Engineer: The target is a DUF3630 domain-containing protein from Pseudomonas: MKQLEFEKVGDINSFFPYLCVYFKGESEPFMDVGISEKGVIEFTFYPSKKNVVLSISQWEELSARAQVFLMAELRNKEFE

The starting nanobody, numbered sequentially along its chain, is: EVQLVESGGGLVQAGGSLRLSCVASGISIKDDFLAWYRQPPGNERDWVATIDDDLIFYADSVKGRFTVSRDNAKNTLYLQMNSLEPEDTATYYCWDDKYDIWGQGTLVTVSS

Backbone model:
Amino acid sequence: MKQLEFEKVGDINSFFPYLCVYFKGESEPFMDVGISEKGVIEFTFYPSKKNVVLSISQWEELSARAQVFLMAELRNKEFE
Amino acid sequence: EVQLVESGGGLVQAGGSLRLSCVASGISIKDDFLAWYRQPPGNERDWVATIDDDLIFYADSVKGRFTVSRDNAKNTLYLQMNSLEPEDTATYYCWDDKYDIWGQGTLVTVSS
């Protein structure tokens, strides 16, 4: 099972950036983590020709990384 | 040269405790996103815990038993493991997101 990688990406049309999620070694993300205007984490899974399979460990890692991302972004807006 | 070195692994009976260390050299880990992973024998590497600044998260399987901490003066990340179970047997790795580097791992064996 491939390791997850995370990349923050700016979005000029959104108040917050997105956190793109990749399987290591793949050039395209399979999902992103976004933040709504009300500060709620939103997961967006992209259409794909193959199934996306996550272990429970990967699911927990994703959740933890998303929460870190949210808190960091809320903190950054506080200091702008 | 950037390097992470884990230590503190060993053989322990179920219910026991161990403290793992991950000493960084060539960089400061002070503001880095750091994580612990473990690889049970014959299995994939699993996420254990994450620390970024004051934000700390744990896998459900270790919550309440494991504690992550960072000593910036010693440039060291720690994993305190209490109430160890045979299922915690694995090679434990630290990882620094900024540099995408891993330590060599330290083996923890928990006997019943």

Analyst: Every structure and outcome here comes from computational prediction of the interface, not from measurement.

Engineer: What do T50Y and F57V do in the nanobody's CDR2?

Analyst: Computed binding goes down sharply. T50 only grazes target V68, whereas F57 lies against A64, Q67 and V68 on a target helix. The variant has no reliable pose, so lost aromatic packing and crowding by tyrosine both remain possible causes.

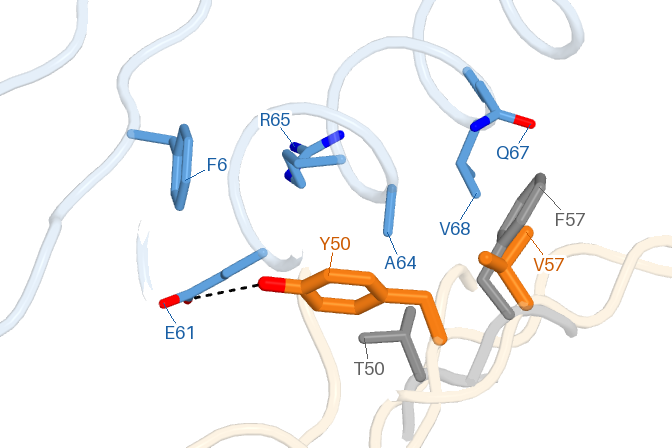
T50Y and F57V near target A64, Q67 and V68, with old side chains gray, new ones orange and target residues blue. Throughout, dashed lines are the polar contacts of just the one model drawn; the description keeps to bonds found in a majority of the models.

Engineer: And F57V with A59E, also in CDR2?

Analyst: Predicted affinity is far lower, again without a trustworthy pose. Besides shrinking F57, this puts an acid where alanine brushes target E60, which could cause repulsion. The starting design remains the incumbent.

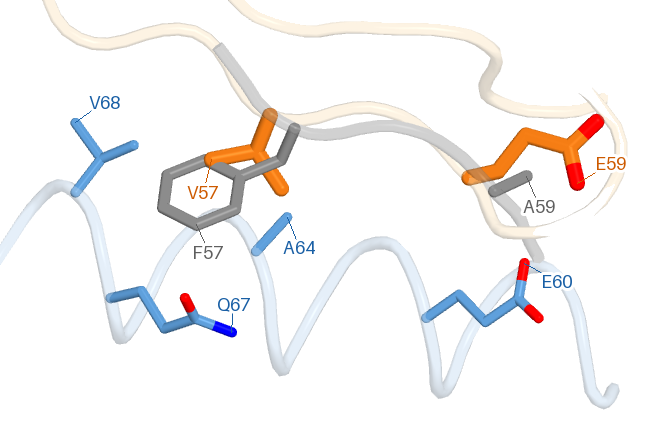
F57V and A59E near target E60, A64, Q67 and V68.

Engineer: What about T50S with D53T in the same loop?

Analyst: The pair is predicted to impair binding severely. D53 forms a salt bridge with target R75 that neutral threonine cannot replace, and serine trims T50 beside V68. With the pose uncertain, I can't separate their effects.

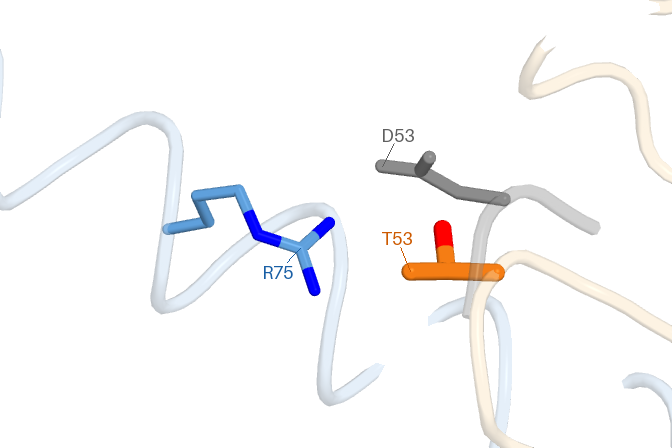
D53T beside target R75.

Engineer: How does D100K in CDR3 fare?

Analyst: It is superior by the score and becomes the incumbent. The aspartate sits near target E5, another negative charge, while lysine just reaches F6 on a target strand. Relief of that repulsion probably matters more than the faint new contact.

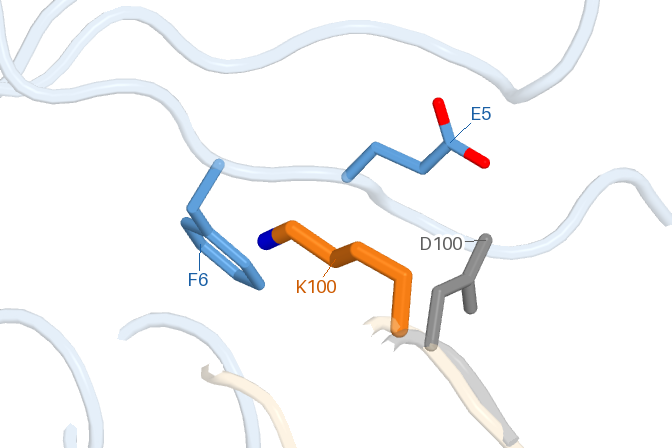
D100K near target E5 and F6.

Engineer: Suppose we add T50D and K100L.

Analyst: Computed binding falls steeply, and no dependable pose emerges. Both original residues touch the target only lightly, T50 at V68 and K100 at F6. A charge beside nonpolar V68 could be costly, but the contacts don't settle it.

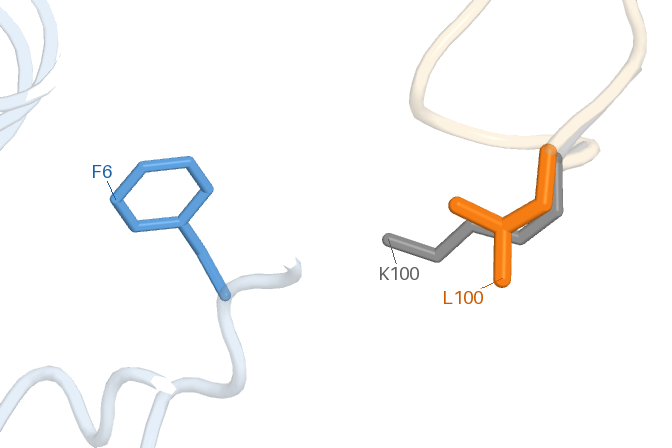
K100L near target F6, with the variant laid onto the earlier design's pose.

Engineer: What does D97G do in CDR3?

Analyst: It is far inferior by the score. Aspartate pairs with target R65, whereas glycine makes no lasting contact. As a lone substitution, it suggests this salt bridge is an anchor, though glycine may also loosen the loop.

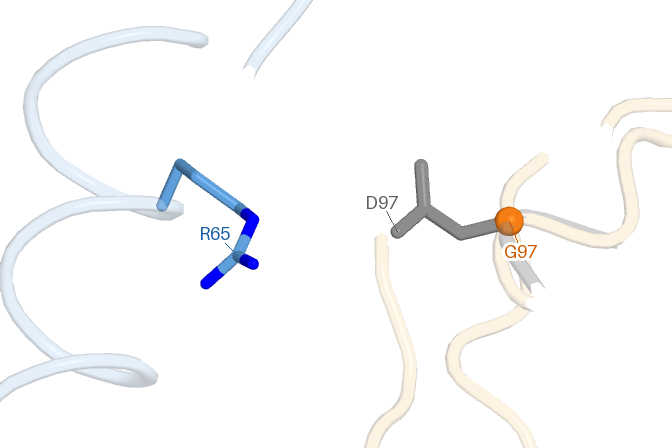
D97G beside target R65.

Engineer: And F33W in CDR1?

Analyst: Predicted affinity is lower. Both rings rest against target R65 and V68, and the binder's K100 even gains a hydrogen bond to the backbone of target F6. The contacts don't explain the loss; the larger ring may simply fit less comfortably.

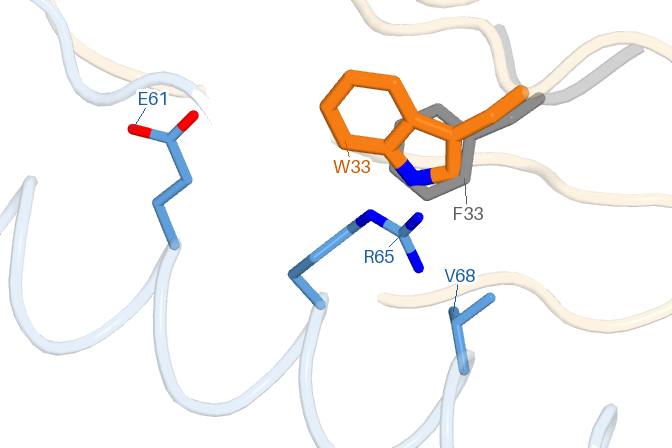
F33W near target E61, R65 and V68.

Engineer: What happens with D52E and F57T in CDR2?

Analyst: Computed binding goes down a long way. Either acid at 52 touches target V68, but threonine at 57 keeps only A64, giving up Q67 and V68. The binder's L55 now reaches target R75, yet the missing aromatic surface plausibly outweighs that.

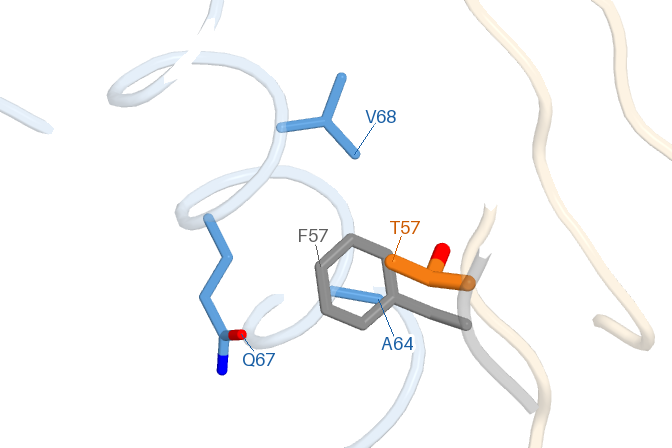
F57T near target A64, Q67 and V68.

Engineer: How about F33W together with D53E?

Analyst: This design is predicted to impair binding greatly. In the incumbent, D53 only skims target R75, and the longer glutamate makes a salt bridge with it. Tryptophan, however, keeps R65 while losing V68. I suspect the tryptophan, given its result alone.

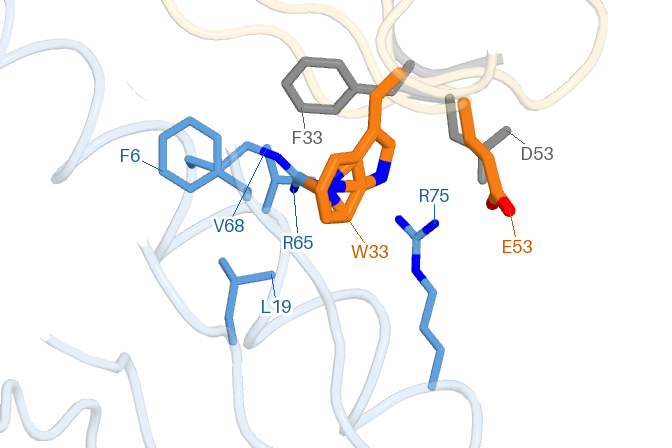
F33W and D53E near target R65, V68 and R75.

Engineer: What about L55I in CDR2 with D97S in CDR3?

Analyst: The design is inferior by the score. Isoleucine preserves leucine's contacts with target V68 and M71, but serine gives up the R65 salt bridge, the likelier cause. Elsewhere, binder F57 gains target M71, and binder D60 stops packing against target E60.

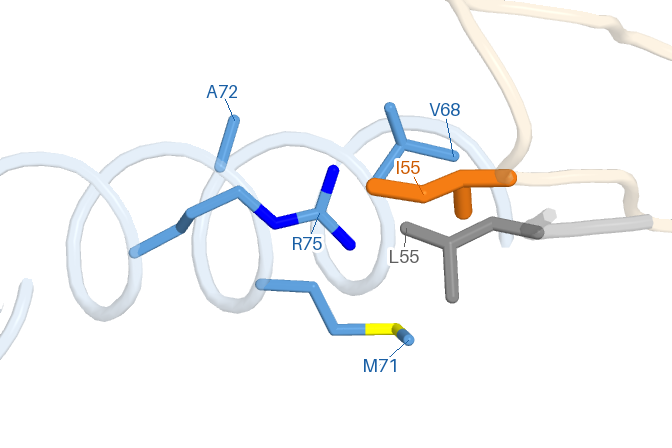
L55I near target V68 and M71.

Engineer: And D53E with A59L?

Analyst: Computed binding goes up, making this the incumbent. Glutamate bridges to target R75, and leucine lies against target S57 and E60, where alanine hardly reaches E60. Framework residue D46 loses its contact with target S57. Extra reach may help at both positions, but neither substitution is isolated.

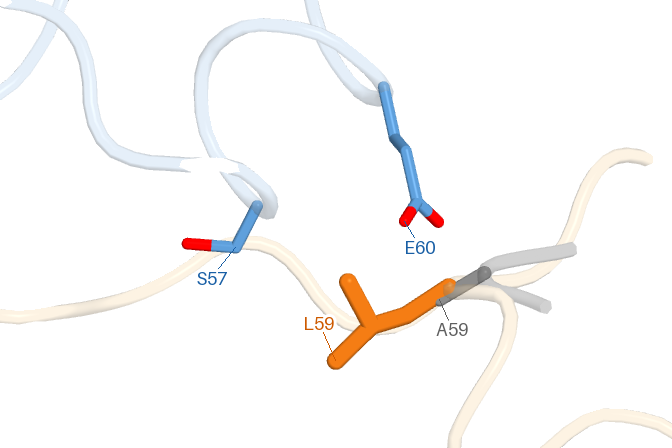
A59L beside target S57 and E60.

Engineer: What does K100R do?

Analyst: Predicted affinity is essentially unchanged, so lysine stays. In the incumbent it sits near the similarly charged target R65, while arginine hydrogen-bonds to the backbone of target F6. That bond brings no evident net benefit.

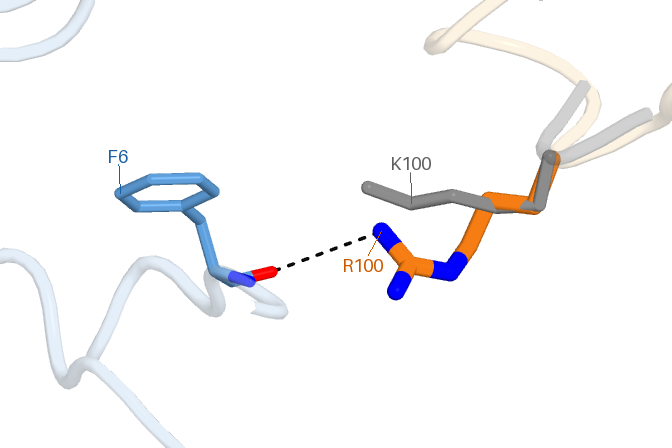
K100R beside target F6.

Engineer: How do D52Y and L55T fare?

Analyst: They are predicted to improve binding, and both carry forward. Aspartate touches only target V68, whereas tyrosine spreads across V68, M71 and A72, a nonpolar patch suited to a ring. Threonine keeps M71 but releases V68, and binder K100 no longer lies near target R65. The broader coverage is a plausible reason, though the smaller neighbor may make room for it.

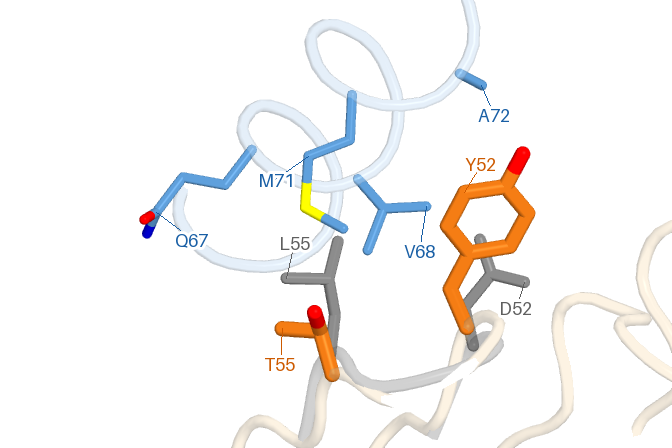
D52Y and L55T near target V68, M71 and A72.

Engineer: What about K98A in CDR3?

Analyst: Computed binding holds about level. Neither lysine nor alanine makes a persistent contact with the target, so there is little to gain or lose. The incumbent stands.

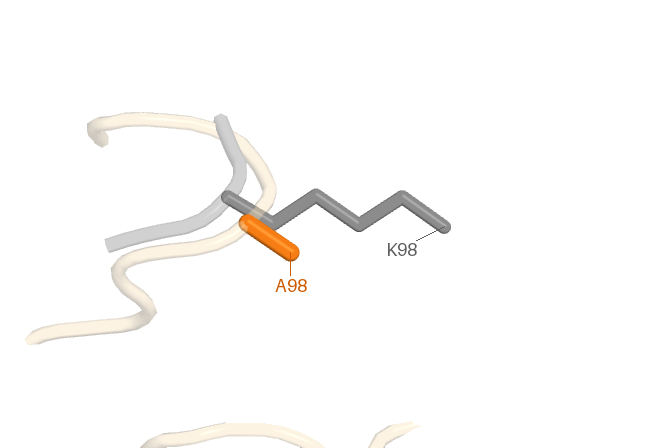
K98A, with no target residue close enough to draw.

Engineer: And K98A with S28T in CDR1?

Analyst: The design roughly ties by the score and is not kept. Neither position engages the target, before or after. Binder K100 returns to the vicinity of target R65, and framework E44 loses its packing on target M1, with little net effect.

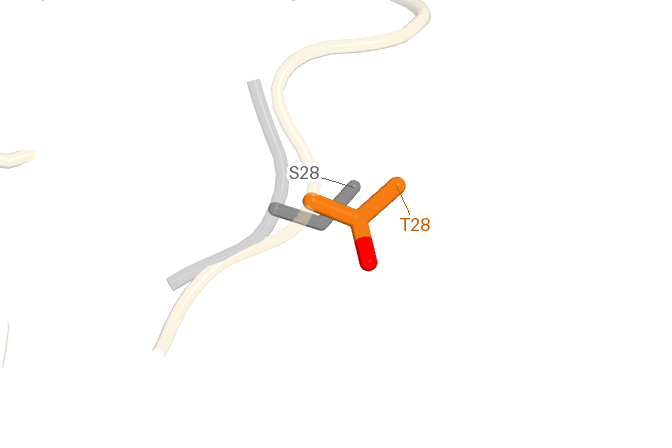
S28T, with no target residue close enough to draw.

Engineer: What happens with Y52E and L59W?

Analyst: Predicted affinity is much lower. Glutamate keeps target V68 and gains a salt bridge to R75, but abandons M71 and A72. Tryptophan touches target S57 and loses E60. Another charge pair apparently cannot make up for the packing lost at these positions.

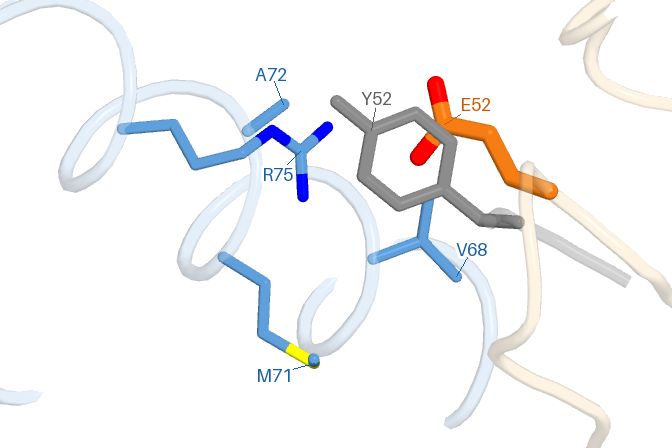
Y52E near target V68, M71, A72 and R75.

Engineer: How about Y52I with D97E?

Analyst: Computed binding goes down. Glutamate preserves the salt bridge to target R65, while isoleucine touches V68 without reaching M71 or A72. This suggests that position 52 needs breadth as well as nonpolar character, although the longer acid might also carry a cost.

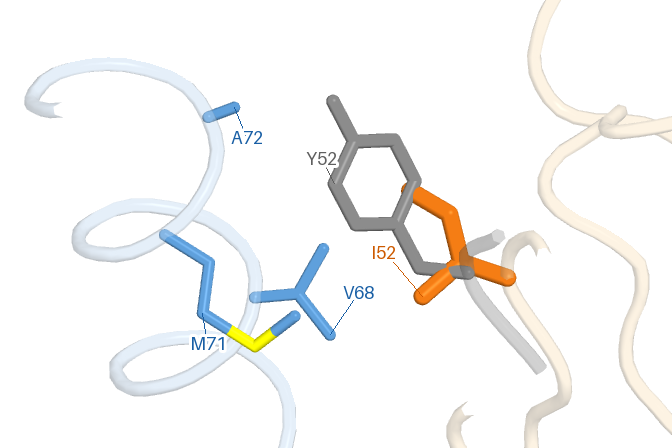
Y52I near target V68, M71 and A72.

Engineer: What do F57S and L59W do?

Analyst: They are predicted to impair binding heavily, leaving no credible pose. Serine removes the ring covering target A64, Q67 and V68, and bulky tryptophan replaces the leucine against target S57 and E60. Either could disturb the fit.

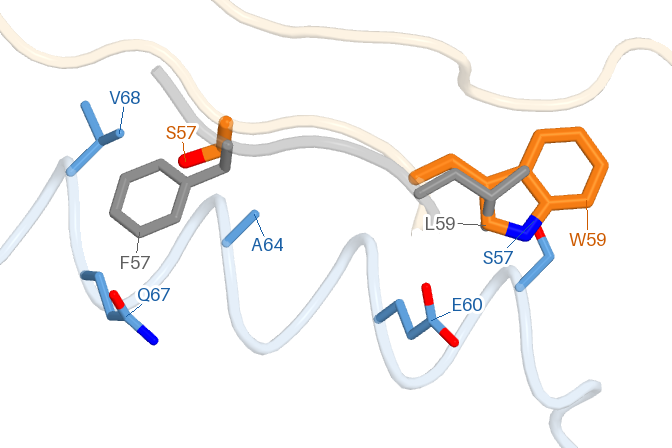
F57S and L59W near target S57, E60, A64, Q67 and V68.

Engineer: And E53D with L59A?

Analyst: This reversal is inferior by the score. Aspartate still bridges to target R75 here, whereas alanine loses target S57 and scarcely meets E60. That points toward leucine's packing as the more useful change, without proving it.

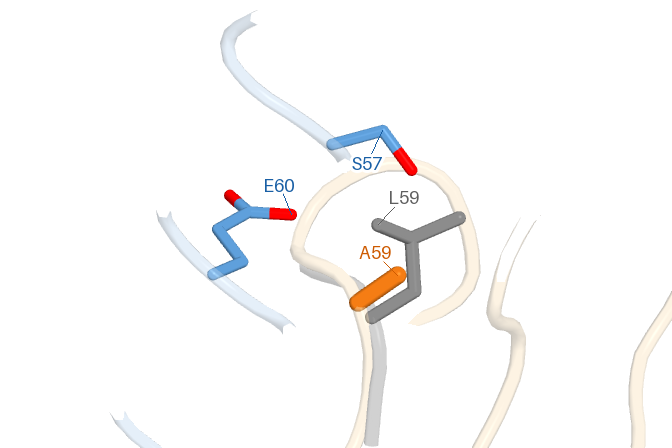
L59A beside target S57 and E60.

Engineer: Which design is best overall?

Analyst: The incumbent carrying D52Y, D53E, L55T, A59L and D100K. It has a confidently modelled interface and much higher predicted affinity than the start. Its sequence is: EVQLVESGGGLVQAGGSLRLSCVASGISIKDDFLAWYRQPPGNERDWVATIYEDTIFYLDSVKGRFTVSRDNAKNTLYLQMNSLEPEDTATYYCWDDKYKIWGQGTLVTVSS

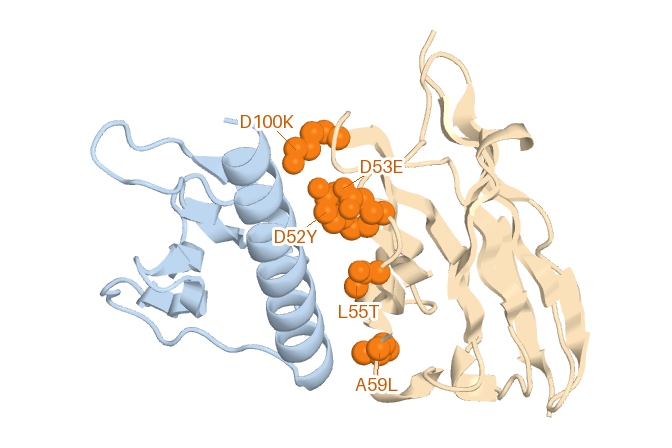
The final complex, with the target pale blue, the binder pale orange and side chains that differ from the start as orange spheres.

Engineer: What does this target want from a binder?

Analyst: The predictions favor aromatic cover along its helix, flanked by acids that meet its arginines. Binder F33 lies on R65 and V68, Y52 on V68, M71 and A72, and F57 on A64, Q67 and V68. Binder D97 pairs with R65, and E53 with R75. Medium-sized leucine suits position 59, against target S57 and E60, while threonine at 55 suffices beside M71. The framework contributes too: Y37 hydrogen-bonds to target E61, and W47 rests on E60, E61 and A64.

The predictions argue against an acid at 100 near target E5, removing the charge at 97, and tryptophan at 33. Designs that shrink F57, replace T50 or put tryptophan at 59 also fare poorly, though always with a second substitution present. Positions 28 and 98 offer little in the variants tried, so the priority is to cover the helix's nonpolar patch while keeping both salt bridges.